Designing a nanobody against flagellar protein FliT

The target is the flagellar protein FliT from Paenibacillus: MDELVSELEQRTQQALAELTTMDIEQLSSYMEQRGMLMQALINATEGASPRDKEKLKDRIQAIVSLDPIFLQKLTKFRDQARAQLTKIDNGKTQKNAYDNQYDGDSYFFDKKK

The starting binder is a nanobody (VHH) of 115 residues: QVQLQESGGGLVQPGGSLRLSCAASGSLEDFLSVGWYRQPPGKQREWVATIFRRGSTIYADSVKGRFAISRDNAKNTVYLQMNDLKPEDTAVYYCNALNFNRISWGQGTQVTVSS

Here is the predicted structure of the unmutated complex.
């Protein structure tokens, strides 16, 4: 149990140190590894005494409390991708409006009343 | 939102000592942990040490036995005592503070270990 907490701590603290430079592949790989270690820790604590759990409580609580911070970074990746797609769509819309403004032929062709 | 300010960096010879301070604008008792990190020149930032709310401490293997993290709640300050400094300890040192929903980072303080 102590070895699992220590390994999870070291990986978590190092991921936090690097978070500003991680890309989505690095973050996803870390989150998968984190999930496996968290499941192993959950299994290990089922048989542990309340005294043993209490010794590790602060450390485990800090590890778990970092989930929202890592998930927030994933959300930022999604929001950046969405913003990029919006710029592409707006550019096409503005180009179409410009073409229609210069195309006097739309008056001639098919604006059937 | 809490602000953190590091201080105590400087130039020191190999084998020397420095004490870094991380002063918080609010109560440190509200945080789950306070940690120290460092970014060596041209390298990625790495974890150094953490002190938890109830006083337990953990250290990266590279600094165990040489560095000690401590806290003074009355001064809202966390310290990093660095002994037996080596050239590879040269870096910008940052502190952070973790609460349940936020992490706050300081601006950093430069430590240079050189003859």
């Amino acid at each position: 149990m102590d070895e699992l907490v220590s390994e999870l701590e070291q990986r978590t603290q190092q991921a936090l140190a690097e978070l500003t430079t991680m890309d989505i592949e690095q973050l996803s790989s870390y989150m998968e590894q984190r999930g496996m270690l968290m499941q192993a820790l959950i299994n290990a604590t089922e048989g542990a005494s309340p005294r043993d759990k209490e010794k590790l409580k602060d450390r485990i609580q800090a590890i778990v409390s970092l989930d929202p911070i890592f998930l927030q970074k994933l959300t930022k990746f999604r929001d950046q991708a969405r913003a990029q797609l919006t710029k592409i769509d707006n550019g096409k819309t503005q180009k179409n409006a410009y073409d229609n403004q210069y195309d006097g032929d739309s008056y001639f062709f098919d604006k059937k009343k | 939102q809490v602000q953190l300010q590091e201080s105590g960096g400087g130039l020191v010879q190999p084998g020397g000592s420095l004490r870094l301070s991380c002063a918080a604008s609010g109560s440190l008792e509200d945080f789950l942990s306070v940690g120290w990190y460092r970014q060596p020149p041209g390298k990625q930032r790495e974890w150094v040490a953490t002190i938890f709310r109830r006083g337990s401490t953990i250290y990266a293997d590279s600094v165990k036995g040489r560095f000690a993290i401590s806290r003074d709640n009355a001064k809202n300050t966390v310290y990093l005592q660095m002994n037996d400094l080596k050239p590879e300890d040269t870096a910008v040192y940052y502190c952070n503070a973790l609460n349940f929903n936020r992490i706050s980072w300081g601006q950093g303080t430069q430590v240079t270990v050189s003859s």

Residues are numbered sequentially along each chain, without an antibody numbering scheme. Every structure and binding outcome here comes from computation, not experiment.

The nanobody lies against a helical surface, using its framework as well as its CDR loops. Framework residues Y37, Q44, R45 and W47 meet the target between Q13 and T21. In CDR2, F52 rests against target D58, R59 and A62, R54 forms salt bridges with target E54 and D58, and I58 touches target E9. L32 in CDR1 meets target Q61, while L98 and I103 in CDR3 cover target L16, A62, L66 and I69. Each mutant is made from the incumbent, the best design so far, and compared with it.

1. Next to the incumbent, L32F/R53K/I58N is predicted to bind far worse. Originally, L32 lies against target Q61, R53 grazes target D58 and I58 meets target E9. The mutant has no reliable pose, so we cannot tell which mutation does the damage. We keep the starting design.

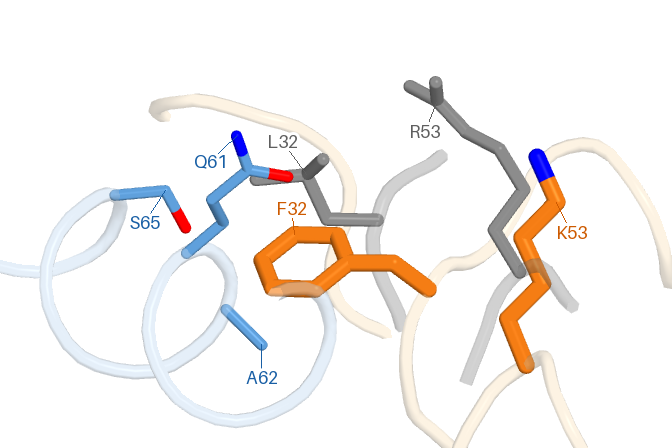
L32F and R53K near target Q61, A62 and S65, with old side chains gray, new ones orange and target residues blue. Each close-up shows one of several predicted models, with close polar atoms joined by dashes; only those that persist from model to model count as bonds in the text.

2. For F52V/F100V, we expect weaker binding than the incumbent's. The F52 ring spans target D58, R59 and A62, but the short valine reaches only R59. In CDR3, V100 loses the faint contacts of F100 with target Q61 and S65. Reduced coverage is a plausible cause.

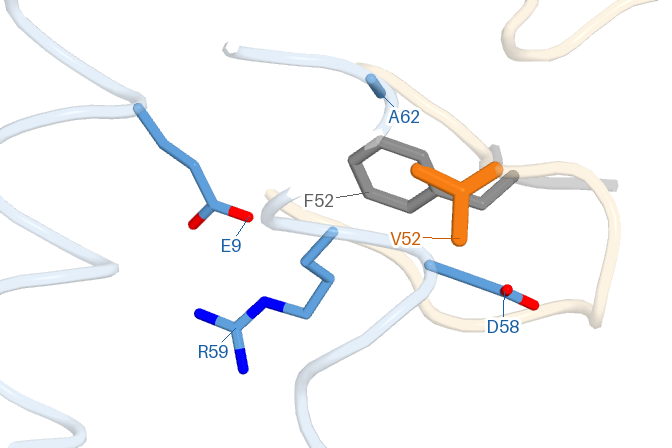
F52V beside target E9, D58, R59 and A62.

3. L32S/F52T/S56E performs far worse than the incumbent in the prediction. Small polar side chains replace two hydrophobic ones that contact the target, and glutamate replaces a CDR2 serine that skims target R59. Losing hydrophobic surface may matter, but the pose is too uncertain to show it.

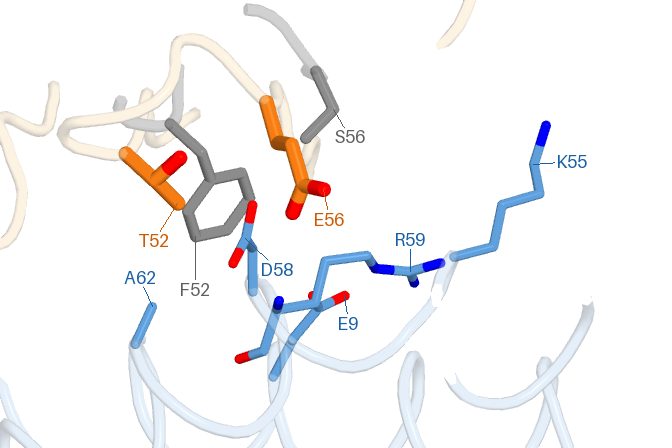
F52T and S56E near target E9, K55, D58, R59 and A62.

4. The computed verdict on F52Y/N101K is beneficial. Tyrosine keeps the ring's contacts with target D58, R59 and A62, and its hydroxyl adds a hydrogen bond to target E9. In CDR3, K101 reaches target P68, whereas asparagine had no lasting contact. Either gain could help, and both mutations enter the incumbent.

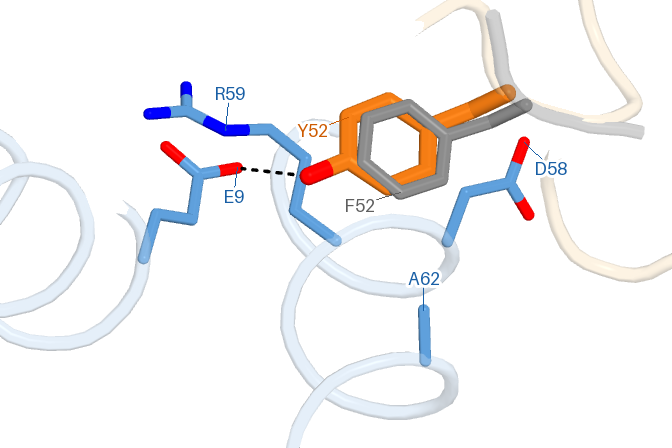
F52Y with target E9, D58, R59 and A62.

5. Compared with the incumbent, Y52D/R54L/I103P is predicted to bind far worse. It gives up the tyrosine's bond to target E9, the arginine's salt bridges and the isoleucine's contacts with target L16 and I69. The nanobody adopts a different pose, with D52 against target V64, L54 against target I60 and P103 along target L71, L74, T75 and R78. Together, the mutations seem to undermine the original fit.

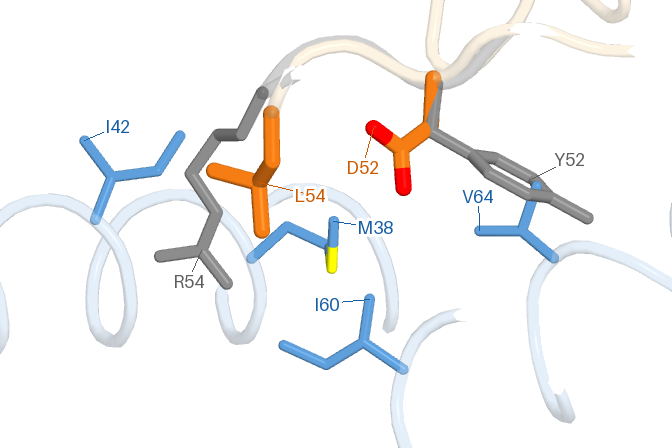
R54L and Y52D near target M38, I42, I60 and V64, with the old binder laid onto the new pose.

6. We expect S33Q/Y52R to bind more strongly than the incumbent. In CDR1, S33 only brushes target A62, while the longer glutamine hydrogen-bonds to target Q13. R52 turns the hydrogen bond with target E9 into a salt bridge and still covers target A62, although it lies near the like charge of target R59.

Elsewhere, R45 and T50 gain hydrogen bonds to target T20 and Q13 respectively, and W47 meets target Q10. Contacts of L32, Q44 and R54 with target Q61, T21 and E54, respectively, are lost. The new polar pairings probably outweigh these losses, and both mutations carry forward.

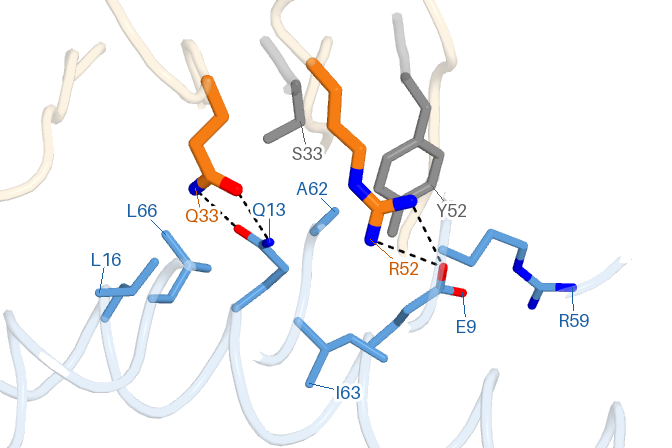
Y52R and S33Q among target E9, Q13, L16, R59, A62, I63 and L66.

7. Against the target, R54H/L98E is predicted to perform worse than the incumbent. H54 loses the salt bridge to target D58. L98 now rests against target L16, but glutamate only skims target Q13, L16, L66 and I69. A charge probably suits this largely hydrophobic patch poorly, though the two effects cannot be separated.

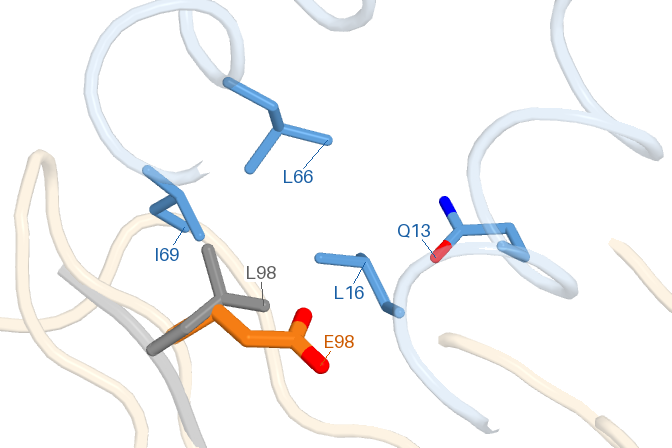
L98E facing target Q13, L16, L66 and I69.

8. R52Y/R54V comes out as detrimental in the calculation. Y52 still covers target A62 but offers target E9 a hydrogen bond in place of a salt bridge. V54 touches target D58 without pairing with its charge. The mutant thus loses both ionic pairings, which may contribute, and the incumbent stays.

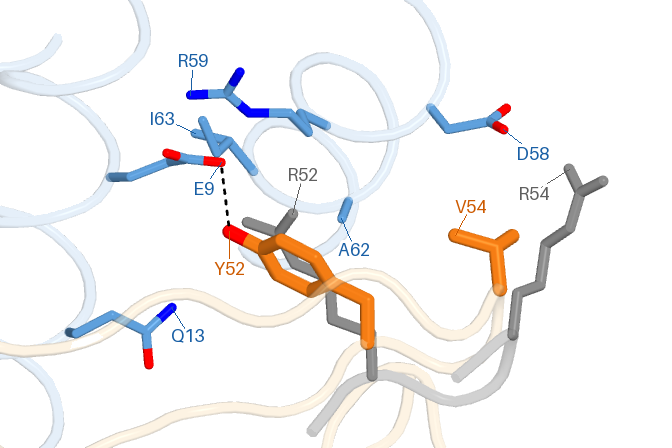
R52Y and R54V near target E9, Q13, D58, R59, A62 and I63.

9. Next to the incumbent, Y59E/K101R/R102G is predicted to bind far worse. Before and after, these residues make only faint contacts: position 59 with target Q10, and the CDR3 pair around target I69 and Q72. The F100 backbone even gains a hydrogen bond to target Q72. The contacts do not explain the result.

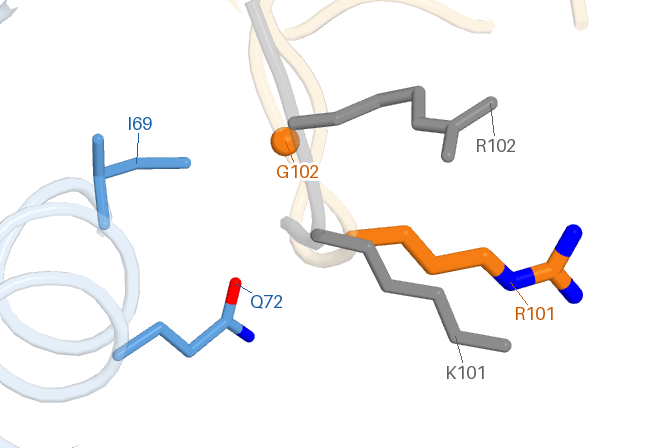
K101R and R102G near target I69 and Q72.

10. For L32I/R52L, expected binding is weaker than the incumbent's. I32 keeps the leucine's contacts with target S65 and L66 and adds A62. L52 lies against target R59 and A62 but cannot pair with target E9. Q44 regains its hydrogen bond to target T21, so the missing polar link to target E9 is a reasonable suspect.

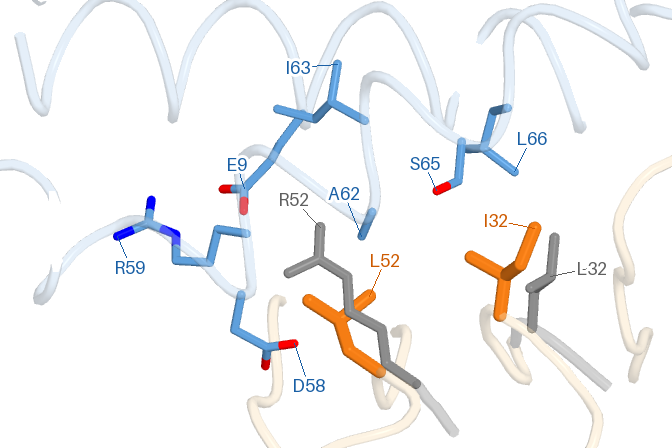
R52L and L32I with target E9, D58, R59, A62, I63, S65 and L66.

11. In the prediction, I58L/L98V/F100S performs better than the incumbent. L58 keeps contact with target E9 but leaves target Q13. V98 trades target L16 for L66 and I69, staying in hydrophobic company. S100 replaces a large ring that only grazed target S65, P68 and I69. CDR3 may sit more comfortably with smaller side chains, but no mutation earns the credit alone. All three join the incumbent.

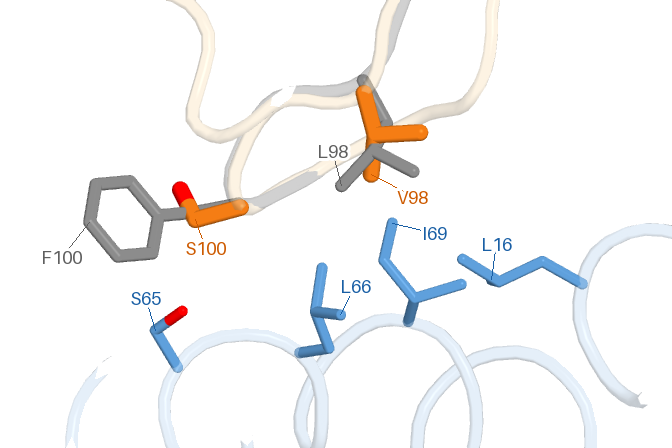
L98V and F100S beside target L16, S65, L66 and I69.

12. The computed verdict on R52Y/L58Y is detrimental. Y52 keeps contact with target A62 but loses target E9. Y58 touches target E9, as leucine did, and adds a hydrogen bond to it. That bond is not enough to make the pair an improvement.

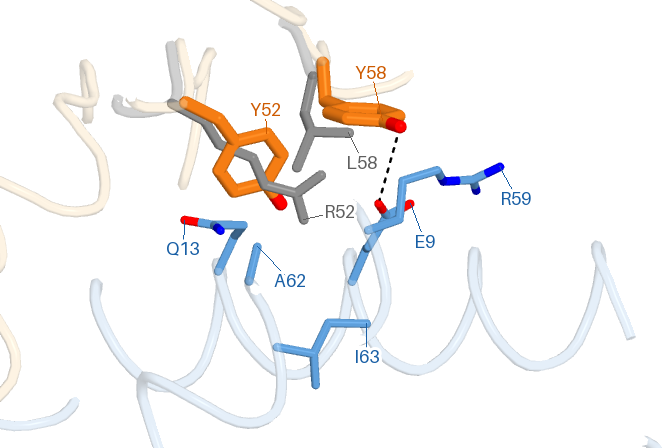
R52Y and L58Y near target E9, Q13, R59, A62 and I63.

13. T50V/R102Y is predicted to bind about as well as the incumbent. Valine matches threonine's shape and stays against target Q13, but lacks the hydroxyl that bonded to it. Y102, like the arginine, only brushes target I69. New contacts of L32, W47 and the S100 backbone with target L66, Q14 and Q72, respectively, may compensate. Neither mutation is kept.

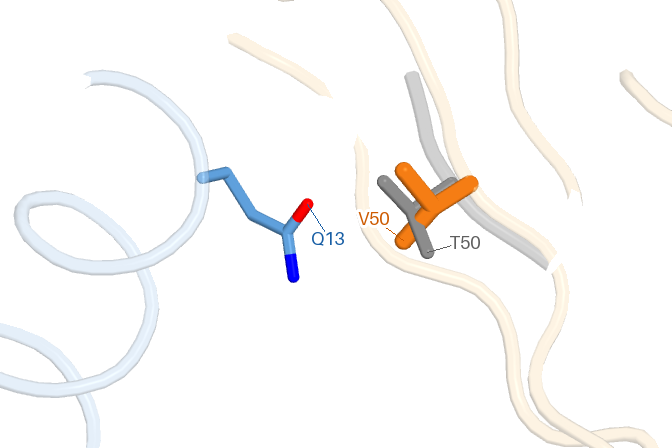
T50V against target Q13.

14. We expect T50R/K101H to bind more weakly than the incumbent. R50 touches target Q13 without the hydrogen bond, and H101 remains marginal near target I69 and Q72. The Y59 backbone gains a bond to target Q10, but the unchanged R52 loses its salt bridge to target E9. A second bulky, positive side chain may be displacing its neighbor.

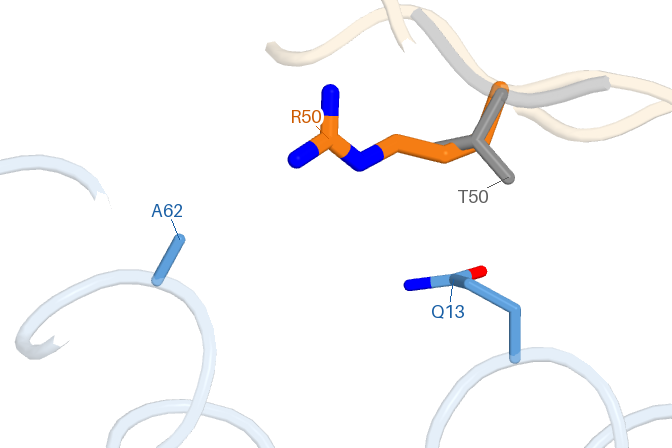
T50R near target Q13 and A62.

15. L32N/R54S/K101Q performs roughly on par with the incumbent in the model. Where leucine simply touched target S65, N32 hydrogen-bonds to it and also meets target L66. S54 loses the salt bridge to target D58, and Q101 stays peripheral. S100 gains target P68 while V98 loses target L66. Either gains offset losses or that bridge contributes little. The incumbent stays.

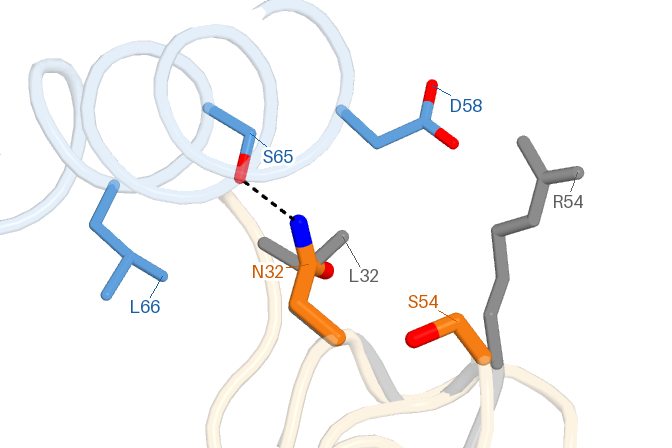
L32N and R54S near target D58, S65 and L66.

16. The computed verdict on R52Y/R54D is roughly neutral. Y52 touches only target A62, and D54 places a negative charge near target D58. Both salt bridges disappear, and the contacts do not explain why this is tolerated. The result cautions against blaming the earlier setbacks on those bridges alone.

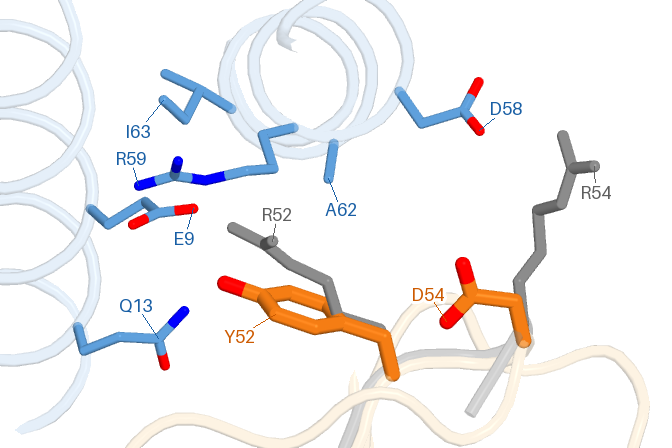
R52Y and R54D with target E9, Q13, D58, R59, A62 and I63.

The best design is mutant 11, which carries S33Q/F52R/I58L/L98V/F100S/N101K relative to the start. It has a confidently modelled interface and is predicted to bind far better than the starting nanobody.

Its sequence is: QVQLQESGGGLVQPGGSLRLSCAASGSLEDFLQVGWYRQPPGKQREWVATIRRRGSTLYADSVKGRFAISRDNAKNTVYLQMNDLKPEDTAVYYCNAVNSKRISWGQGTQVTVSS

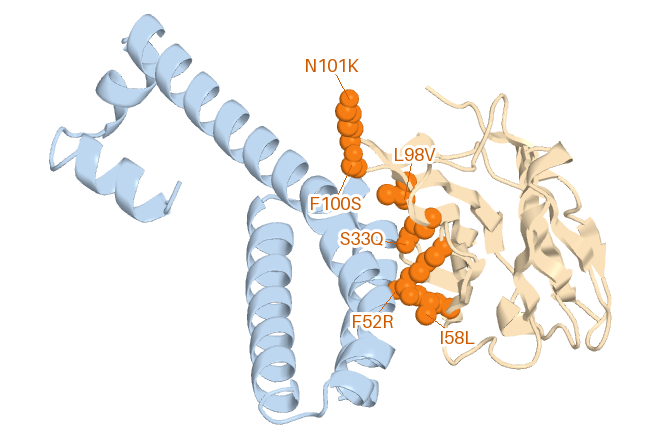
The final complex, with the target pale blue, the binder pale orange and side chains that differ from the start as orange spheres.

What does this target want? Because the mutations come in groups, preferences at single positions are inferences. The predictions favor polar partners for target Q13 and E9: glutamine at binder position 33, and a long side chain at 52 that also covers target A62. Arginine fills that role in the best design, with tyrosine workable in some combinations. They favor hydrophobic V98 and I103 against the patch around target L66 and I69, and a compact threonine or valine at 50. Framework residues Y37, Q44, R45 and W47, never mutated, carry the interface along target Q10 to T20.

Positions 32 and 54 accept some polar substitutions, and the salt bridge to target D58 appears dispensable. The predictions argue against short or purely aliphatic side chains at 52, arginine at 50, a negative charge at 98, and combinations that strip several interface side chains at once.